# A helical minibinder on the ribosomal silencing factor RsfS

A tryptophan on one strand of the target site stood out among its aromatic and aliphatic neighbours, with a short helical stretch and several polar loops nearby. The target was the ribosomal silencing factor RsfS from a Terriglobia bacterium, and the binder was a 67-residue minibinder that met it with two helices. All structures and outcomes here were computed, and none was measured in the laboratory.

Target sequence: MSTPTWLVAVRAAESKKASDIKVLDLTGITSFADFFVICTGGNQRQIQAISDEVGLQLKQQAGELPISLEGYNQAEWILADYGDLLVHIFSTKAREYYDLERLWRSAKTVAIPAA

Starting binder: SEREELRELYDSLIEYIRELEAELEFGDDDEEDEEEKEIARIFLRFMMRMLPSVEKELAELEEEERQ

Folding the sequences together gives this model.
Amino acid sequence: MSTPTWLVAVRAAESKKASDIKVLDLTGITSFADFFVICTGGNQRQIQAISDEVGLQLKQQAGELPISLEGYNQAEWILADYGDLLVHIFSTKAREYYDLERLWRSAKTVAIPAA
Amino acid sequence: SEREELRELYDSLIEYIRELEAELEFGDDDEEDEEEKEIARIFLRFMMRMLPSVEKELAELEEEERQ
């Protein structure tokens, strides 16, 4: 039994003080991906640090490397694509403006276990 | 239902794509708008990646209902 990759990403984001962490379960809706992890960083450096830590922990704990990583330098929205898991790291402004969660309003929110 | 949820997702994707395309085509060209346009391009690419999968799954469900 291994730790779910979405939980590895959540714990990594928590360790870098990400806020408003949400996990969406897409498996009952589409085959595009299994889970989204969505979170917020307070500034460019923190958003990049969250992305770096997510990548480190997924590699170390699950052997997962990203298929692609978009938006790293600007760090208003980093989209880290791990195939069945997509990790979205937003600034507050970008998260509110694009409202990605409206798109997936039918998806179940996964309860995050206490650490 | 699965079909209704997938149709809702498809409609939402189309709506987002249209909004992003308008932002990129008709937005102001100053420096602040260029940063917003770059974020919009990432979002558009993401929506465009999802669209074929959703279209295929929806077409398969509609075909099954006709059989």

Each variant was built on the current lead and compared with it. Swapped residues belong to the binder, and the partners they touch belong to the target.

## The strand tryptophan and the T30 loop

The swap I42->G removed a second-helix side chain that rested on the target's W77. Predicted binding was improved, and the variant became the lead. Glycine hardly reached W77, but the binder's first helix gained contacts, including a salt bridge from its E19 to the target's R102. Removing bulk may have let the helices settle differently.

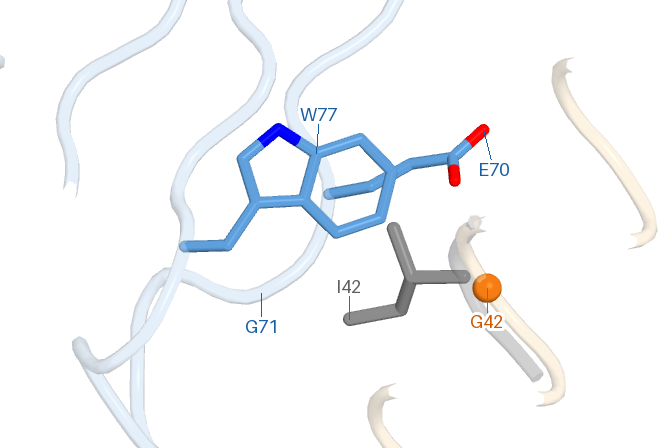
I42->G beside target E70, G71 and W77, with the old side chain gray, the new one orange and target residues blue. These views use one predicted model apiece and draw its polar contacts as dashes; some don't hold up in repeat predictions, and the text doesn't count them.

E57->D shortened an acid that hydrogen-bonded to T30 and S31. The calculation favored it, and it was carried forward. Aspartate kept the same partners, including the S31 backbone, so the contacts did not explain the gain. A shorter side chain may have been easier to hold in place.

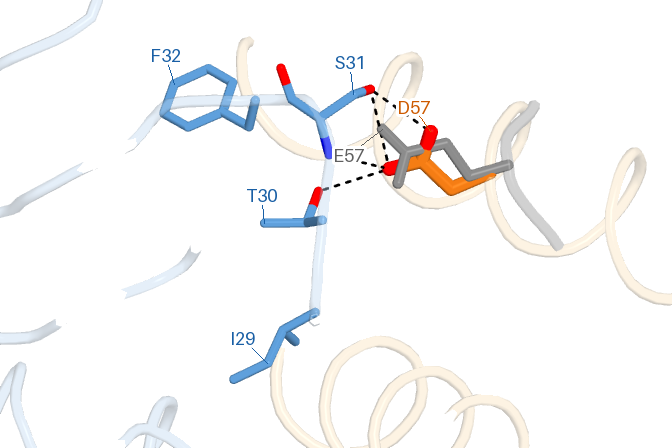
E57->D with target I29, T30, S31 and F32.

L9->F + E35->D + D57->N altered a leucine lying against T30, L103 and W104, a glutamate grazing Q74, and that aspartate. Predicted affinity was far lower. F9 traded T30 for I29, and D35 made a backbone hydrogen bond with Q74. N57 gave up T30 and S31 for the I29 backbone. Losing that loop anchor was a plausible cause, although no swap was isolated.

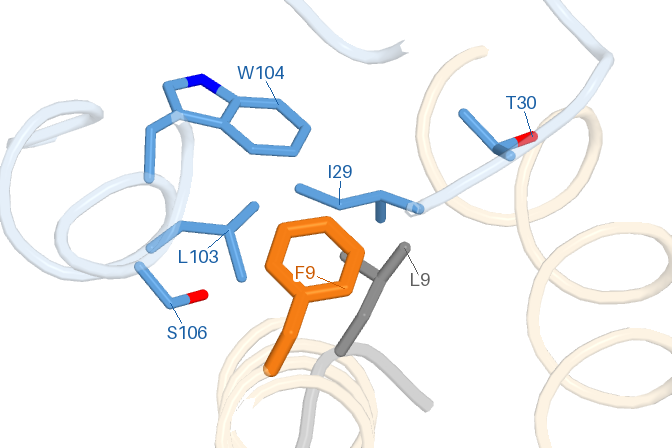
L9->F with target I29, T30, L103, W104 and S106.

## The aromatic patch and its borders

In Y16->I + F43->M + R45->K, the tyrosine had hydrogen-bonded to the Y98 backbone, the phenylalanine had packed against W77, F90, Y98 and L100, and the arginine had brushed E70. The variant was predicted to bind worse. M43 kept those partners and K45 formed a salt bridge with E70, but I16 lost Y98. Isoleucine has no side-chain donor, which may have contributed.

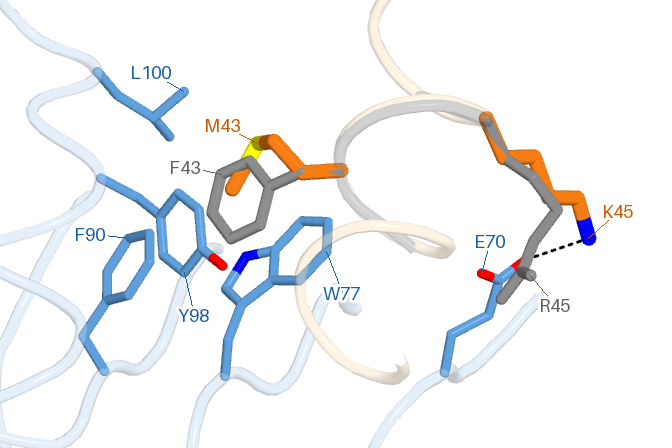
F43->M and R45->K with target E70, W77, F90, Y98 and L100.

M47->F + M50->Q + D57->T replaced a methionine on L103, another on F32 and W104, and the acid at the T30 loop. The modelled interface deteriorated sharply, and the binder could not be placed reliably. Crowding, polarity on a greasy surface or the missing carboxylate could each have been responsible.

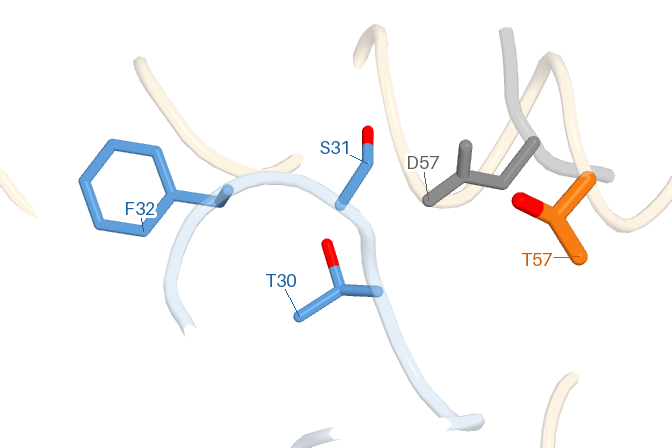
D57->T with target T30, S31 and F32.

E35->Q neutralized the glutamate at the fringe of Q74. Predicted binding was essentially unchanged, and the lead stayed. Q35 made a backbone hydrogen bond with Q74, apparently worth little at this edge.

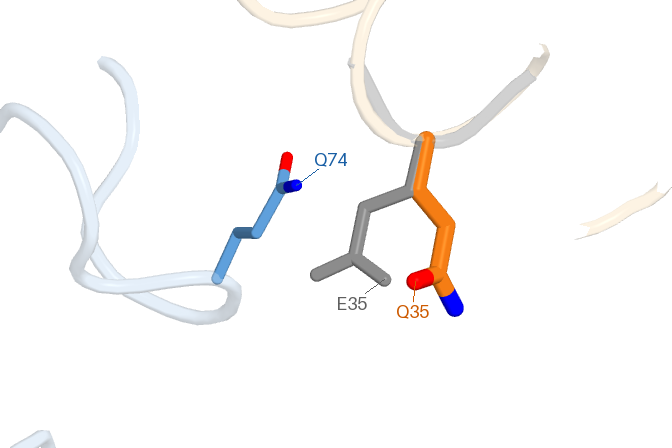
E35->Q with target Q74.

F43->Y added a hydroxyl to the ring nestled among W77, F90, Y98 and L100. This was disfavored by the calculation. Tyrosine lost F90 while keeping the rest, suggesting that a longer ring with a polar tip fitted this hydrophobic spot poorly.

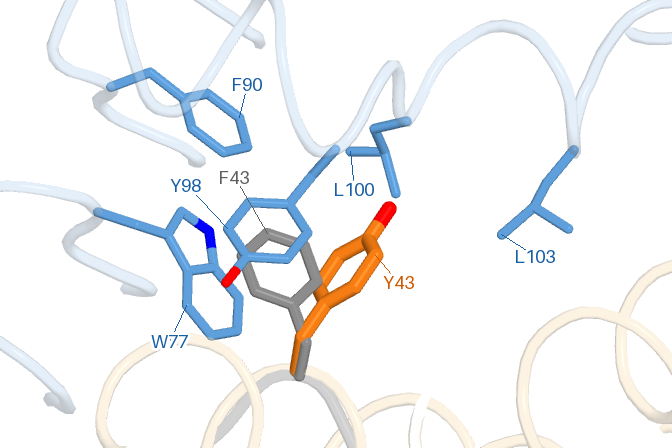
F43->Y with target W77, F90, Y98, L100 and L103.

## The first helix and the surface around L103

E2->R + S12->E + Y16->R changed a glutamate skimming G28, a serine against L103 and the tyrosine bonded to the Y98 backbone. Predicted affinity was higher, and all three swaps entered the lead. R2 hydrogen-bonded to the I29 backbone, E12 formed a salt bridge with R105, and R16 reached the backbones of Y98 and D99. Arginine suits exposed carbonyls and glutamate suits a basic rim, but the credit could not be divided.

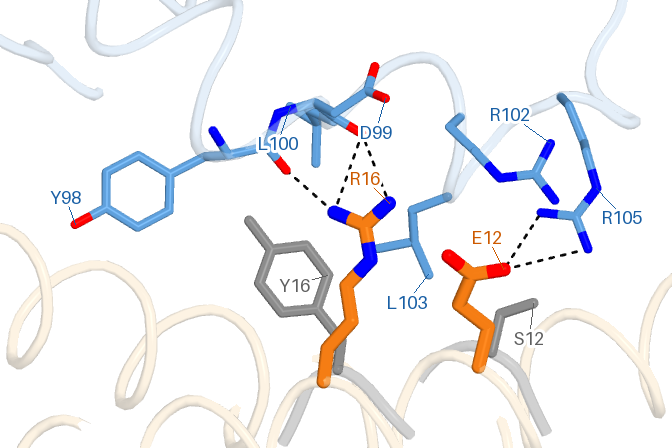
Y16->R and S12->E with target Y98, D99, L100, R102, L103 and R105.

E5->I + L9->I + F43->M replaced residues that lay on S106, on L103 and W104, and on W77 and Y98, respectively. The modelled interface improved, making this variant the current lead. I5 added I29, I9 kept W104, and M43 reached F90 and L100 as well as W77 and Y98. Better nonpolar packing was a likely reason. Methionine at 43 had also appeared in a disfavored variant, so its own contribution remained uncertain.

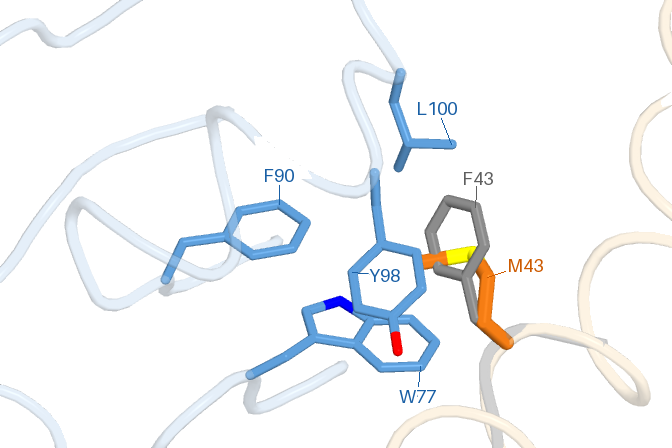
F43->M with target W77, F90, Y98 and L100.

## Along the second helix

E38->R + A40->G + V54->G involved a glutamate just reaching Q74, an alanine whose backbone hydrogen-bonded to Y98, and a valine marginally near T30 and W104. Predicted binding was greatly reduced. The binder shifted, none of the new residues held a stable contact, and its R2 and R16 lost their bonds to I29 and D99. Two more glycines may have loosened the helix, though the charge reversal could also have mattered.

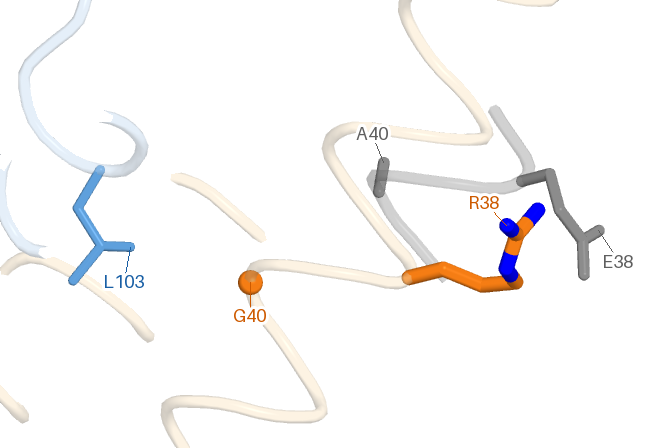
A40->G and E38->R with target L103, the earlier binder superimposed on the variant's pose.

S53->A removed the hydroxyl from a serine resting on F32. The calculation showed no clear preference, and the swap was not kept. Alanine still touched F32, so the hydroxyl seemed dispensable.

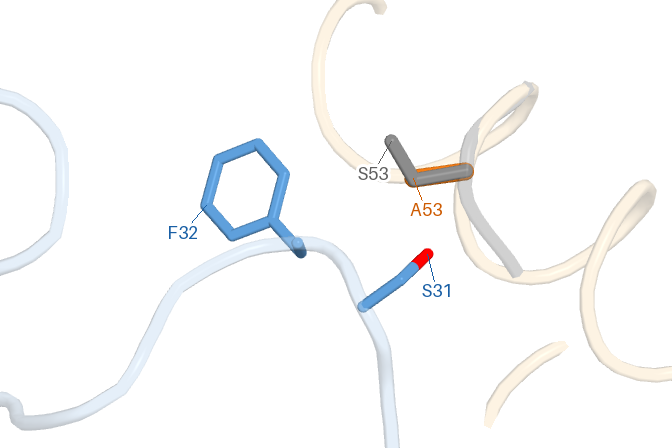
S53->A with target S31 and F32.

I5->V + F46->L + S53->P changed the isoleucine on I29 and S106, the serine on F32, and a phenylalanine surrounded by F32, F36, W77, L79, L86, H88 and L100. Predicted affinity stayed about level, leaving the lead in place. V5 lost I29, P53 stayed on F32, and L46 retained only F32 and W77. The binder's M50 gained F36, perhaps compensating.

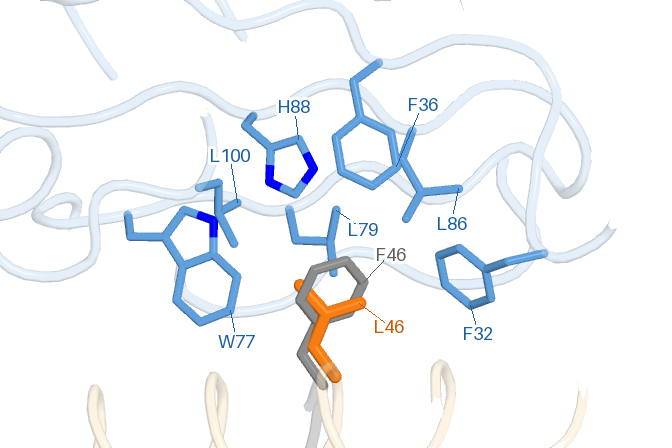
F46->L with target F32, F36, W77, L79, L86, H88 and L100.

F46->L alone shrank the same deeply seated ring. The variant was predicted to bind about as well and was not adopted. Leucine again kept F32 and W77 while the binder's M50 reached F36. Despite its many neighbours, the pocket apparently did not require an aromatic residue.

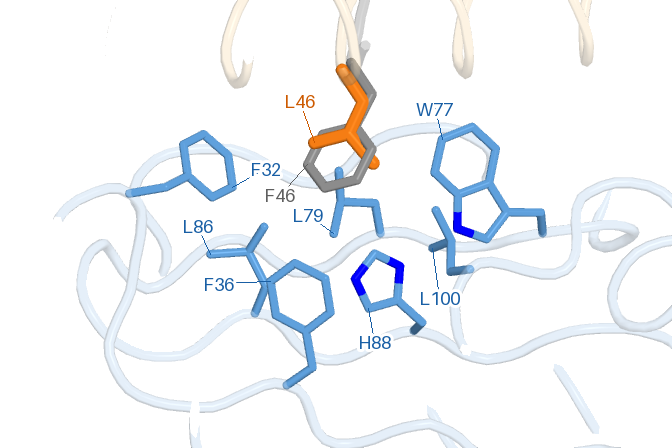
F46->L by itself with target F32, F36, W77, L79, L86, H88 and L100.

A40->H enlarged the alanine that met Y98 through its backbone. The modelled interface was neither better nor worse, so alanine stayed. Histidine preserved that bond, added another to Y98 and leaned on Y97 and Y98. The cost of desolvating it may have offset those contacts.

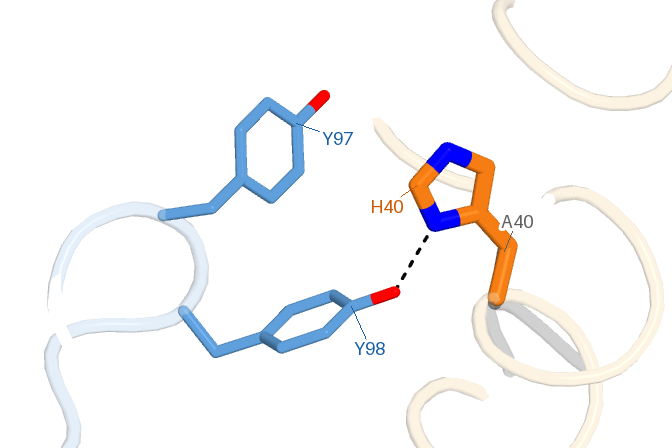
A40->H with target Y97 and Y98.

I39->V trimmed an isoleucine lying across Q74, E76 and Y98. Predicted binding was little changed, and the lead stood. Valine exchanged Q74 for W77, seemingly an even trade.

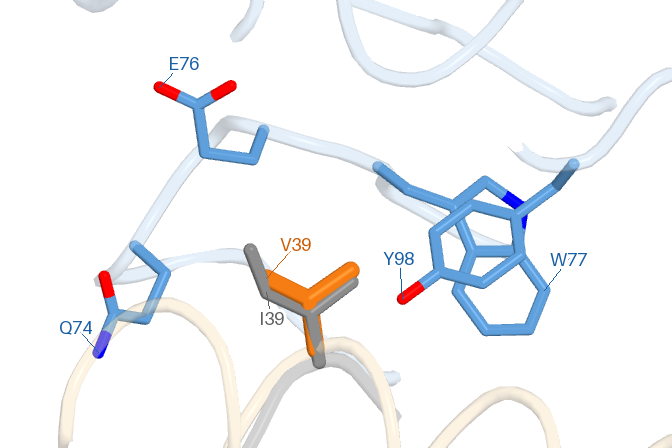
I39->V with target Q74, E76, W77 and Y98.

## The charged rim

E12->F replaced a glutamate that paired with R102 and R105 and touched L103. Predicted affinity fell. Phenylalanine packed against R102 and L103 but could form no salt bridge, and the binder's R16 lost its bond to D99. This single swap suggested that charge pairing served the basic rim better than a ring did.

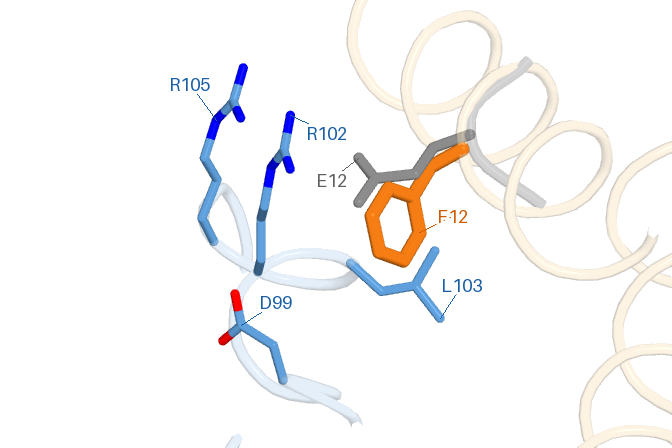
E12->F with target D99, R102, L103 and R105.

L13->K + E38->A + R49->Q altered a leucine on L103, the glutamate near Q74, and an arginine that lay on F32 and paired with D81. The calculation strongly disfavored the variant and found no dependable placement for it. A charge beside L103 and the loss of the D81 salt bridge were both plausible causes, neither tested alone.

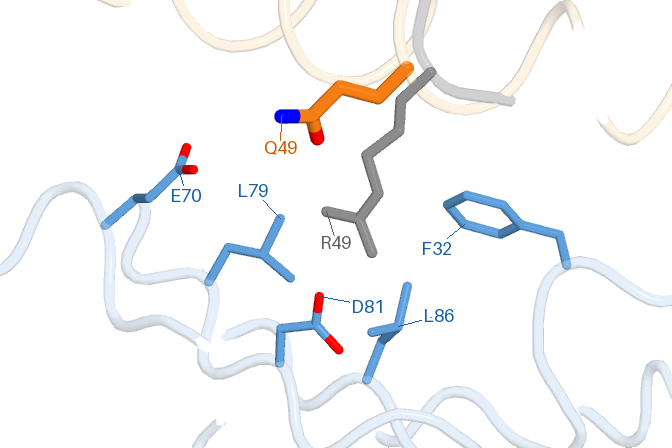
R49->Q with target F32, E70, L79, D81 and L86.

E38->L made the glutamate skirting Q74 hydrophobic. Predicted binding was about the same, and the swap was dropped. Leucine also scarcely met Q74, so this position probably contributed little.

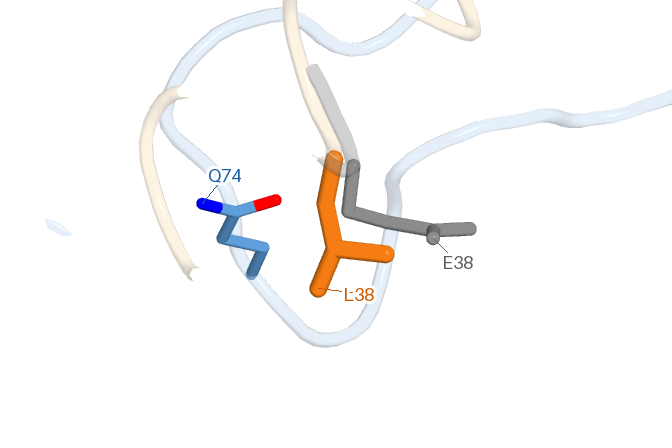
E38->L with target Q74.

R16->K + E35->K + I39->V changed the arginine bonded to the Y98 and D99 backbones, a glutamate with a backbone bond to Q74, and the isoleucine on Q74, E76 and Y98. Predicted affinity was comparable, and the lead was retained. Both lysines lost those hydrogen bonds, while V39 again picked up W77. The bonds from the binder's R16 therefore appeared dispensable, at least in this combination.

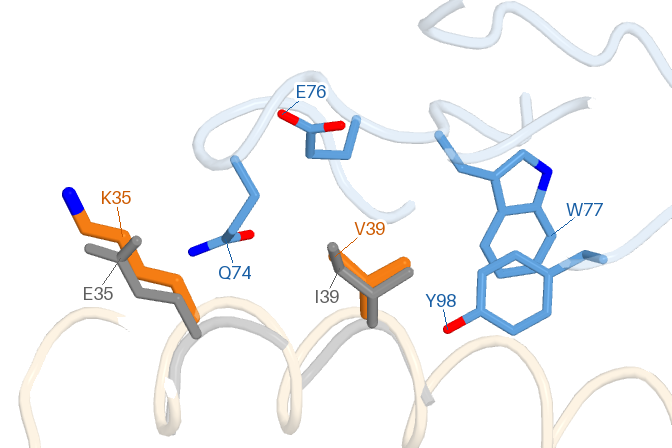
I39->V and E35->K with target Q74, E76, W77 and Y98.

## What the site asked of a binder

The best design combined E2->R + E5->I + L9->I + S12->E + Y16->R + I42->G + F43->M + E57->D. It was predicted to bind far better than the start, with a confidently modelled interface.

Final binder: SRREILREIYDELIERIRELEAELEFGDDDEEDEEEKEIARGMLRFMMRMLPSVEKDLAELEEEERQ

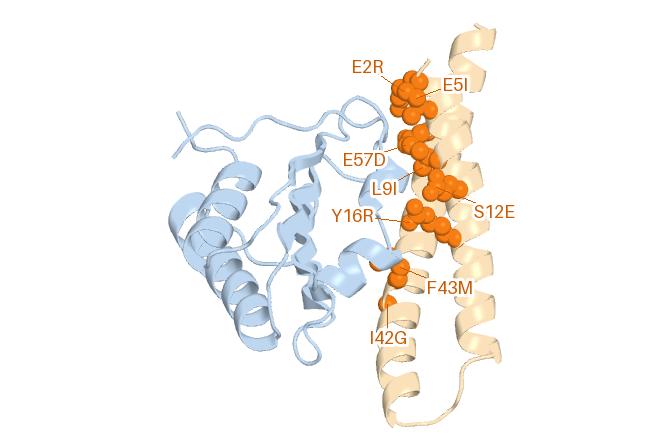
The final complex, with the target pale blue, the binder pale orange and side chains differing from the start as orange spheres.

The predictions favored a nonpolar core. Binder positions 43, 46 and 50 covered the target surface around W77, F32 and L100, while 9, 13 and 47 lay on L103 or W104. Methionine or phenylalanine served at 43, phenylalanine or leucine at 46, and glycine was preferred to isoleucine at 42.

Around that core, the calculation favored aspartate at binder position 57 for the target's T30 and S31, and glutamate at 12 for its R102 and R105. The best design also kept R49 against the target's D81 and tolerated either basic residue at 16. Binder positions 35, 38, 39, 40 and 53 each accepted a single swap without predicted gain.

Tyrosine at 43 and phenylalanine at 12 were each disfavored alone. Polar residues at 13 or 50, loss of the charge at 49 or 57, and extra glycines in the second helix appeared only in strongly disfavored combinations, so the predictions argued against them with less certainty about individual blame.